Designing a minibinder for an Actinoplanes ricin-domain protein

The target, a RICIN domain-containing protein from Actinoplanes (possibly just one domain of it): MAGLAVVVLSPGIARAAAPSTGRWYTFENTATNYYAAVAGNSTVNGGKVIQWDGPYVPGNPGTYRTEQEWQVYDPDGDDWFFLINANSQKVMGVSGGATANGSGVIQWDRQNGNTDQQWTFVAQGASPSSTTNIPTSSLNYLKNRKSGRCLAVAGGNDGNDVRGQQLILFDCDMAHHQTGTDDRIWYAFRTV

The starting binder, 63 residues long: MKLTEEERKLIEYNARGALALFLVEEYGVSQEELSRMSFEEIEKRFGDDEAYQEFIREQLKKL

Backbone model:
Amino acid sequence: MAGLAVVVLSPGIARAAAPSTGRWYTFENTATNYYAAVAGNSTVNGGKVIQWDGPYVPGNPGTYRTEQEWQVYDPDGDDWFFLINANSQKVMGVSGGATANGSGVIQWDRQNGNTDQQWTFVAQGASPSSTTNIPTSSLNYLKNRKSGRCLAVAGGNDGNDVRGQQLILFDCDMAHHQTGTDDRIWYAFRTV
Amino acid sequence: MKLTEEERKLIEYNARGALALFLVEEYGVSQEELSRMSFEEIEKRFGDDEAYQEFIREQLKKL
Repeated sequence: MAGLAVVVLSPGIARAAAPSTGRWYTFENTATNYYAAVAGNSTVNGGKVIQWDGPYVPGNPGTYRTEQEWQVYDPDGDDWFFLINANSQKVMGVSGGATANGSGVIQWDRQNGNTDQQWTFVAQGASPSSTTNIPTSSLNYLKNRKSGRCLAVAGGNDGNDVRGQQLILFDCDMAHHQTGTDDRIWYAFRTV
Repeated sequence: MKLTEEERKLIEYNARGALALFLVEEYGVSQEELSRMSFEEIEKRFGDDEAYQEFIREQLKKL
């Protein structure tokens, strides 16, 4: 595990965020190729978490943008962590603390102990009950602690390939993984 | 398969997740193995396979 810290697929993209000793990731949706980001570079509570363009722009090697960079912060060491946005310093959570399918994902001030703001990685292909706060750059579901549901894209398989679409909670359904597309499988790429 | 430098960057940086899932599903590559593979190693291993080439062409149309 520790020997897998080397990032083999990212050498041309510089990180723009301030230095940190924490683990920083981007999350690319494997079905849509978009990245989890905070809409409009928002720094306020309730700012929507959406999917948006990746870091590379043809002709201009990109820099990871701070609204699409997330720090894994697990203060209790129990694999249930906050995802801190580099731009706003707020954490990924669920609007109104809701738990239902379709509930909107937003950023909010971190509230220690608030399980709607806590997530874990479940590696694609692993036991649905597994948890980890230290994925390699690999394929994962992001499971919400409060709801037991997973990060997904609004619109489902028929409508999720939309730039700017809000991210939502949806049943993880890991046993019914679809060949070719599943908007609940994210590539967690470690940038630092 | 021959890709331009720009096409390689598009795949490597903006489709790495889709590529990773494709490799798992099409060729049975484990997550542990994927975490250790560079894009150059992926190209060497799979780049001559028709399924890989078709996947890359479809991704480039999308990107």

The site spans target strands bearing Glu28, Asn33, Tyr35, Leu139, Tyr187 and Phe189, and a loop around Tyr56. The binder's first helix runs across it, with smaller contacts from the second and fourth. All structures and binding outcomes here are computed, and none comes from a measurement. Every swap is in the binder, and the residues named as its contacts are the target's.

Round 1 changes the binder by p.Asn14Asp/p.Gln31Phe/p.Ser35Asp. Asn14, in the first helix, lies against Tyr56 and hydrogen-bonds to its backbone. In the second helix, Gln31 bonds to the backbones of Gln124 and Leu139, and Ser35 touches Thr136. What follows for predicted binding is severe impairment, so the starting sequence remains the working design. No reliable binding arrangement emerges. Aspartate lacks asparagine's hydrogen-bond donor, which may matter at position 14, but the swaps cannot be separated.

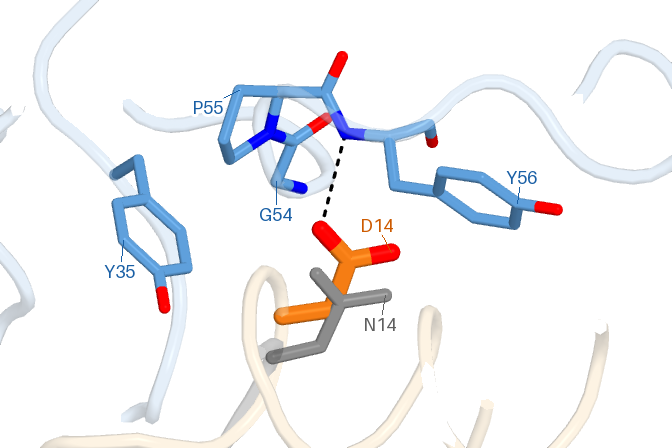
p.Asn14Asp near target Tyr35, Gly54 and Tyr56, with the old side chain gray, the new one orange and target residues blue. Throughout, dashed lines are the polar contacts of just the one model drawn; the discussion ignores those that don't recur across predictions.

Round 2 tries p.Lys9Leu/p.Asn14Asp/p.Gln59Met. Lys9 rests on Tyr56 alongside Asn14, while Gln59, in the fourth helix, hydrogen-bonds to Asn33. The predicted effect on affinity is strongly detrimental. Again the model cannot place the binder with confidence. Suspicion falls on Asp14, common to both rounds, though Met59 also gives up a polar group.

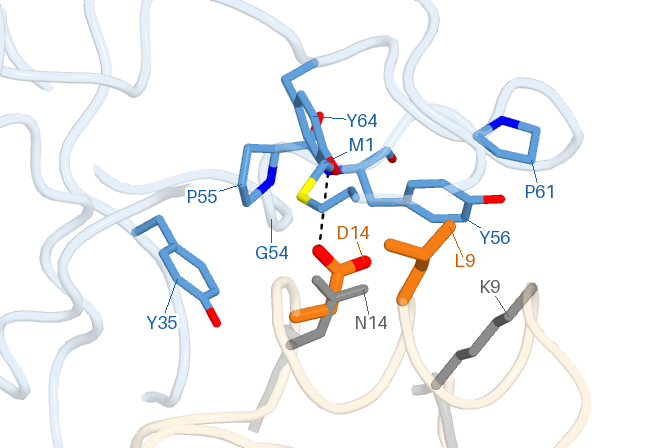
p.Asn14Asp and p.Lys9Leu near target Tyr56, Pro61 and Tyr64.

Round 3 makes p.Gln31Phe alone, replacing the amide that bonds to the backbones of Gln124 and Leu139. With this swap the binder is predicted to end up weaker. Phe31 settles against Ser138, Leu139 and Tyr187, but the binder moves, losing the bonds from its Arg16 to Glu28 and its Gln59 to Asn33. In this setting, the new packing apparently does not repay the lost hydrogen bonds.

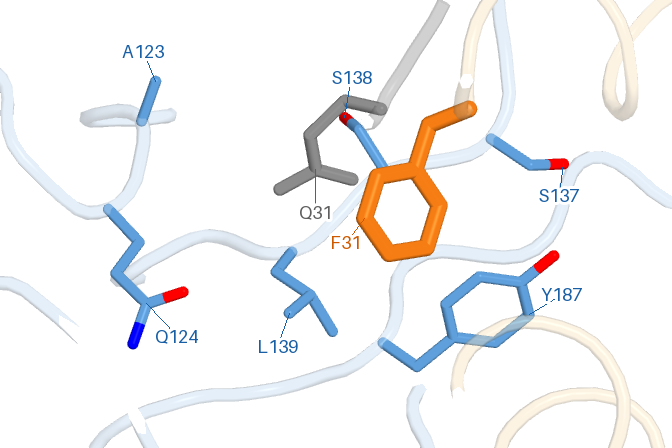
p.Gln31Phe near target Gln124, Ser138, Leu139 and Tyr187.

Round 4 brings p.Glu6Leu/p.Asn14Asp/p.Arg16Lys, all in the first helix. Glu6 hydrogen-bonds to Tyr56 and touches Pro58, Asn14 holds the Tyr56 backbone, and Arg16 lies over Tyr187 and Phe189. Modelled binding is impaired. Leu6 retains only nonpolar contact with Tyr56, Asp14 merely grazes the target, and Lys16 keeps the backbone bond to Glu28 but loses Phe189. Each loss could contribute; arginine's flat guanidinium group generally suits aromatic rings better than lysine's tip does.

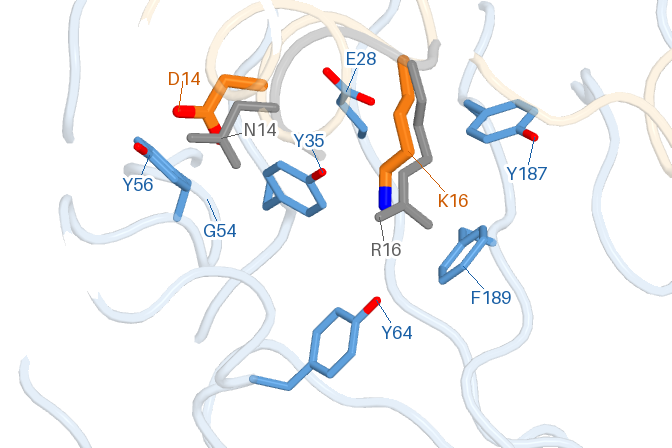
p.Arg16Lys and p.Asn14Asp near target Glu28, Tyr56, Tyr187 and Phe189.

Round 5 tests p.Glu12Leu, at a first-helix position with no lasting target contact. Essentially no effect on affinity is expected, and the working design stands. Leu12 finds no partner either, so its greasy side chain probably has nothing to add.

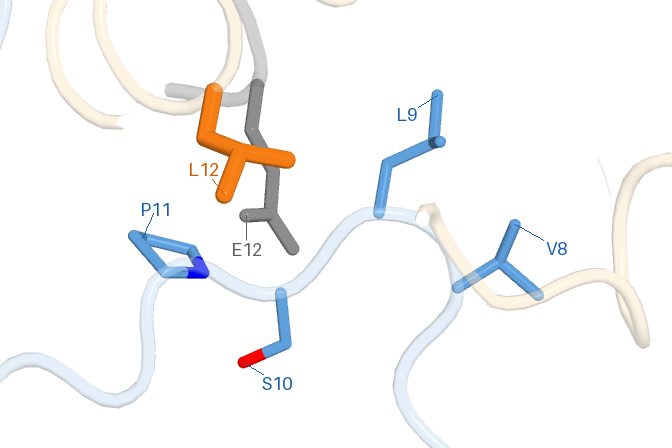
p.Glu12Leu near target Val8, Leu9 and Pro11.

Round 6 replaces the same unengaged glutamate through p.Glu12Tyr. Swap this in and the binder is predicted to be far weaker. It has no dependable placement, and the contacts do not explain why tyrosine differs so much from leucine.

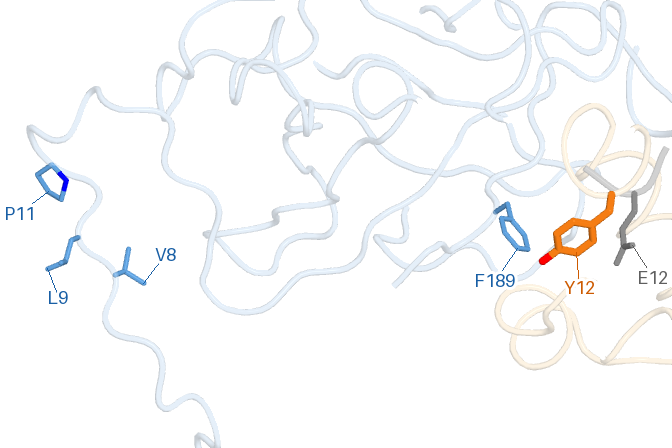
p.Glu12Tyr near target Leu9, Pro11 and Phe189.

Round 7 changes the binder by p.Glu12Arg/p.Glu25Asp/p.Gln59Phe. Glu12 has no regular partner, Glu25 in the first helix bonds to His177 and touches Thr179, and Gln59 bonds to Asn33. What follows is a large predicted impairment, with no convincing complex. The shorter Asp25 may fall short of His177, and the Phe59 ring cannot replace an amide's bond, but neither explanation is tested alone.

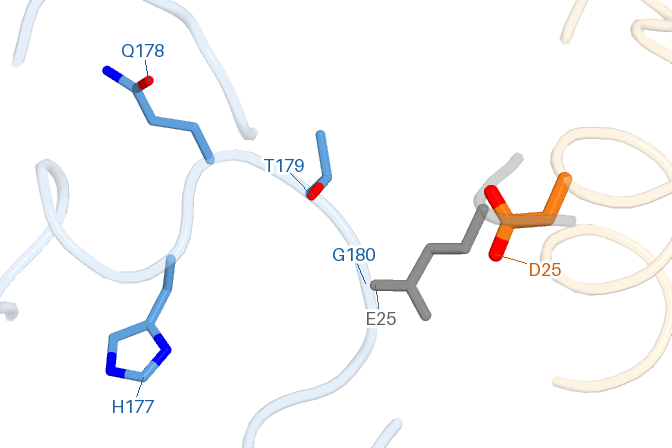
p.Glu25Asp near target His177, Gln178 and Thr179.

Round 8 introduces p.Ala15Arg in the first helix, where alanine only brushes Glu28 and Asn33. The predicted effect on affinity is beneficial, and this becomes the working design. Arg15 lies against Asn33, and the binder resettles so that its Tyr13 reaches Tyr64. Its Gln59 and Lys62 lose their bonds to Asn33 and Ala31, and its Ala20 leaves Leu139. The long side chain probably uses surface that alanine cannot reach, and the fourth helix's bonds appear dispensable in this arrangement.

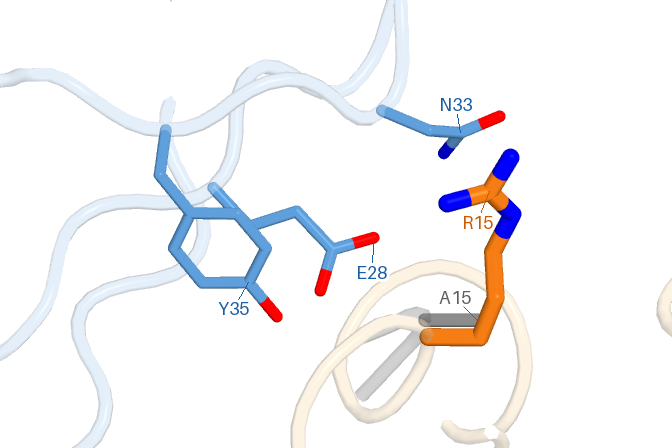
p.Ala15Arg near target Glu28, Asn33 and Tyr35.

Round 9 tries p.Asn14Ser/p.Arg16Glu/p.Gly17Pro. Asn14 sits against Gly54 and Tyr56, Arg16 covers Tyr187 and Phe189, and the backbones of Arg16 and Gly17 bond to Glu28. The binder ends up much weaker in prediction and cannot be placed reliably. All three swaps are plausible causes: serine is short, glutamate brings negative charge near the target's Glu28, and proline has no backbone NH to donate.

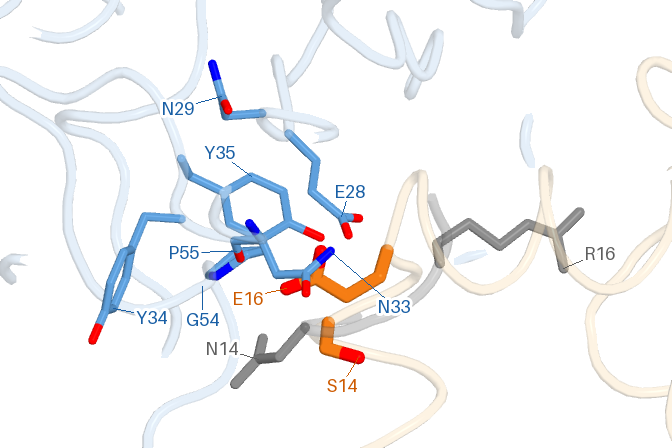
p.Asn14Ser and p.Arg16Glu, overlaid on the earlier design's pose, near target Glu28, Asn33 and Tyr35.

Round 10 makes p.Glu6Asp/p.Leu10Ala/p.Leu21His along the first helix. Glu6 bonds to Tyr56 and the Gly59 backbone, Leu10 covers Tyr56 and Pro58, and Leu21 meets Thr30 and Leu139. The computed result is impaired binding. The binder shifts, yet Asp6 preserves the glutamate's contacts. Ala10 loses Pro58, and His21 trades both partners for Thr181, so reduced hydrophobic packing is the likelier cause.

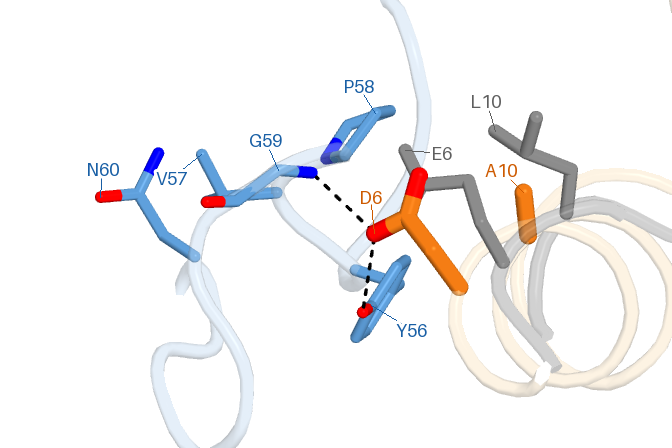
p.Glu6Asp and p.Leu10Ala near target Tyr56, Pro58 and Gly59.

Round 11 combines p.Lys9Leu/p.Leu21Ile/p.Gln31Phe. Lys9 touches Tyr56 and bonds to Tyr64, Leu21 meets Thr30 and Leu139, and Gln31 now only leans on Leu139. The expected effect on affinity is beneficial, and all three swaps enter the working design. Leu9 lies against Tyr56 and Pro61, Ile21 keeps the leucine's partners, and Phe31 spreads over Ser138, Leu139 and Tyr187. Why the contrast with round 3? Gln31 has already lost its hydrogen bonds here, so replacing it may cost less, although the other swaps could equally supply the gain.

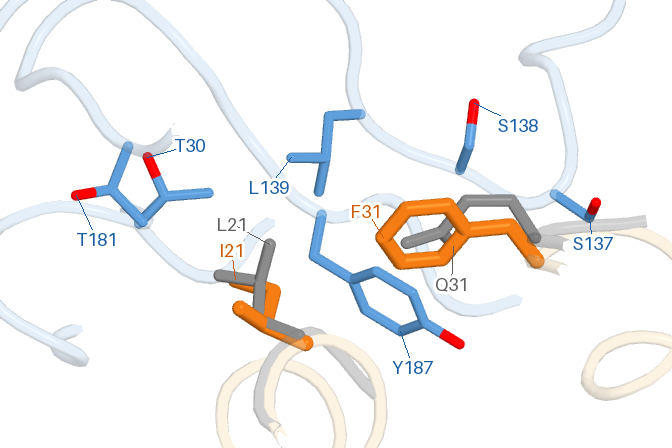
p.Gln31Phe and p.Leu21Ile near target Thr30, Ser138, Leu139 and Tyr187.

Round 12 tests p.Glu6Trp/p.Tyr13Ala/p.Phe31Tyr. Glu6 bonds to Tyr56 and Gly59, and Phe31 covers Ser138, Leu139 and Tyr187. Tyr13, in the first helix, nestles among Pro11, Ile13, Tyr56 and Tyr64 and bonds to the Pro11 backbone. Swap these in and the modelled binder is far weaker. It changes position, with Trp6 touching Tyr56 and Pro61 but making no hydrogen bonds. Ala13 keeps only Tyr56 and a backbone bond to Tyr35, and Tyr31 keeps only Leu139. Removing the well-surrounded ring at position 13 probably contributes.

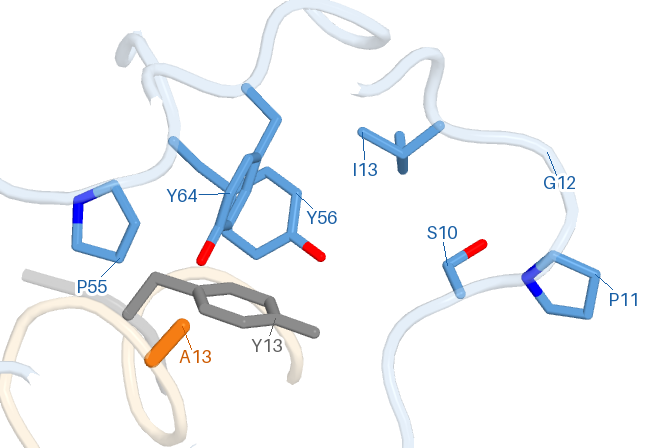
p.Tyr13Ala near target Pro11, Ile13, Tyr56 and Tyr64.

Round 13 changes the binder by p.Glu12Pro/p.Phe31Glu/p.Glu32Leu. Glu12 is still unengaged, Phe31 covers the Leu139 patch, and neighbouring Glu32 bonds through its backbone to Ser137. What follows is heavy impairment of predicted binding. In the displaced binder, Glu31 bonds to Ser137 but abandons the hydrophobic patch, while Pro12 and Leu32 hold no steady contact. A charge likely suits that patch poorly, and proline may also distort the first helix.

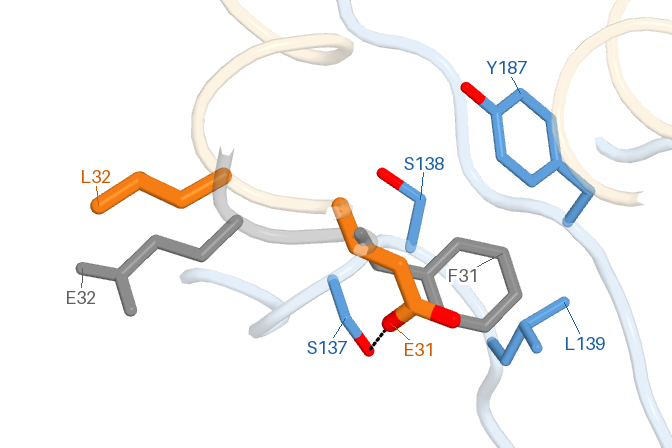
p.Phe31Glu and p.Glu32Leu near target Ser137, Leu139 and Tyr187.

Round 14 introduces p.Ala20Tyr/p.Val29Ile/p.Ser35Asp. Ala20, in the first helix, touches Tyr187; Val29, in a loop, and Ser35 have no persistent partners at this stage. The predicted effect on affinity is beneficial, and all three are carried forward. Tyr20 stays against Tyr187, and Ile29 remains off the interface. Asp35 touches Thr136 and hydrogen-bonds to both the backbone and side chain of Ser137, a natural role for a carboxylate. The binder's Arg15 also gains a bond to the Asn33 backbone, and its Arg16 regains Tyr187. Asp35 offers the clearest explanation, though it is not isolated.

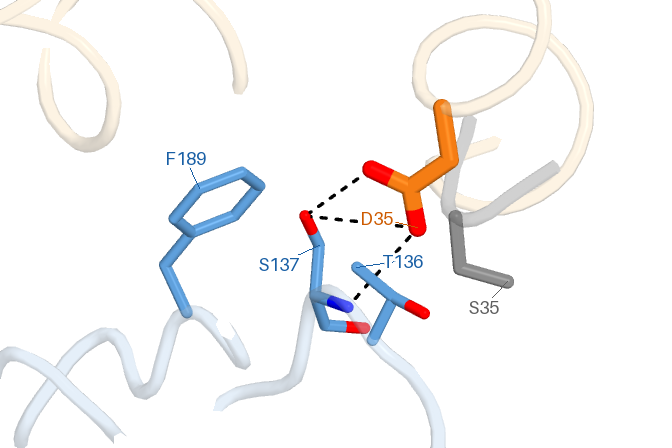
p.Ser35Asp near target Thr136, Ser137 and Phe189.

Round 15 tries p.Asn14Gln/p.Arg15Leu/p.Phe31Thr. Asn14 holds the Tyr56 backbone, Arg15 holds that of Asn33, and Phe31 lies along Ser137, Ser138 and Leu139. With these swaps the binder is expected to be much weaker, and its placement is uncertain. Glutamine may be too long for the asparagine's spot, leucine cannot make arginine's hydrogen bond, and threonine offers far less surface than phenylalanine.

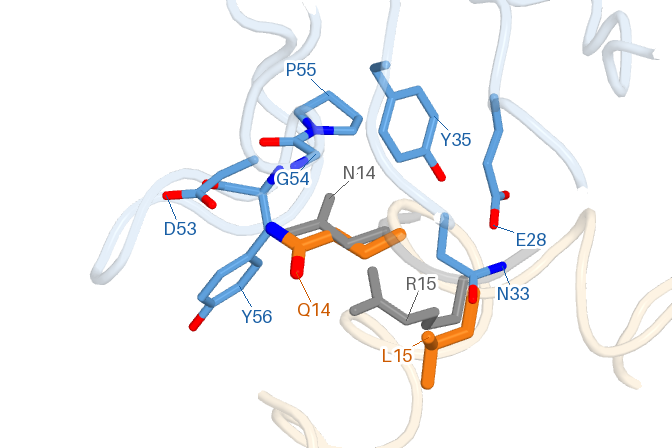
p.Asn14Gln and p.Arg15Leu near target Asn33, Gly54 and Tyr56.

Round 16 changes the binder by p.Gly17Asn alone, where the glycine backbone bonds to Glu28. What follows for predicted binding is severe impairment, with no trustworthy complex. The helix probably approaches the target too closely here to accommodate a side chain, which would also fit the result with proline in round 9.

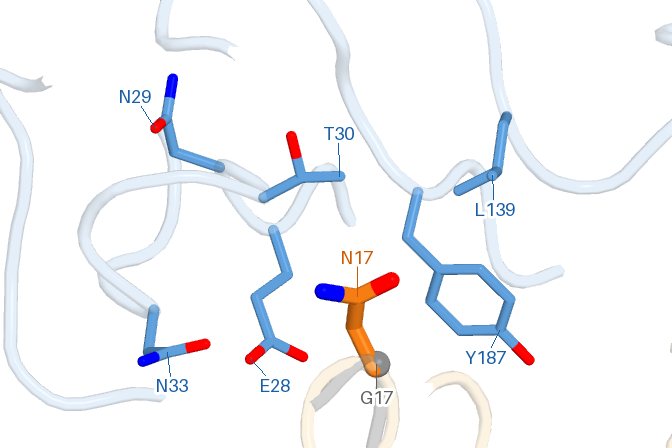
p.Gly17Asn near target Glu28, Thr30, Leu139 and Tyr187.

The best design overall comes from round 14 and carries p.Lys9Leu/p.Ala15Arg/p.Ala20Tyr/p.Leu21Ile/p.Val29Ile/p.Gln31Phe/p.Ser35Asp. It is predicted to bind far better than the starting binder, with a confidently modelled interface.

Its sequence: MKLTEEERLLIEYNRRGALYIFLVEEYGISFEELDRMSFEEIEKRFGDDEAYQEFIREQLKKL

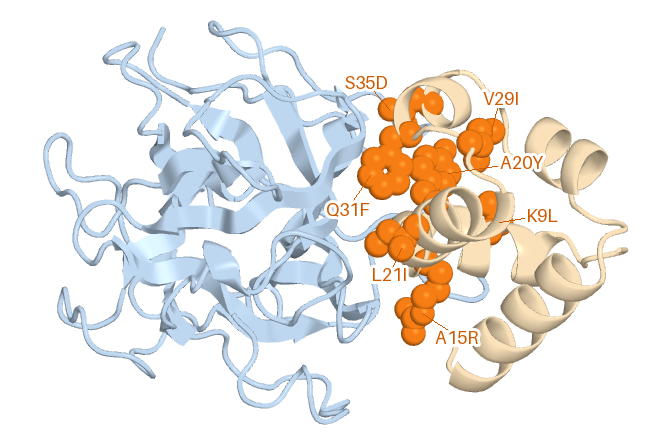
The whole final complex, with the target pale blue, the binder pale orange and the side chains that differ from the start as orange spheres.

The predictions favor a first helix that wraps the target's Tyr56 with a hydrogen-bonding acid at binder position 6, leucines at 9 and 10, tyrosine at 13 and asparagine at 14. Further along, they favor arginine at 15 against the target's Asn33, arginine at 16 over its Tyr187 and Phe189, and glycine at 17, where the backbone of binder residues 16 to 18 bonds to the target's Glu28. The target's Tyr187 and Leu139 are best met by the binder's Tyr20, Ile21 and Phe31, and its Ser137 by the binder's Asp35. Much of this rests on combined swaps, and Phe31 is favored only alongside other changes.

The predictions argue against replacing the binder's Gly17 or Asn14, trimming its Leu10 or Tyr13, putting polar residues at positions 21 or 31 in the final design, or introducing proline into the first helix. Even position 12, with no steady contact, calls for care: leucine is tolerated in the models, but tyrosine is not.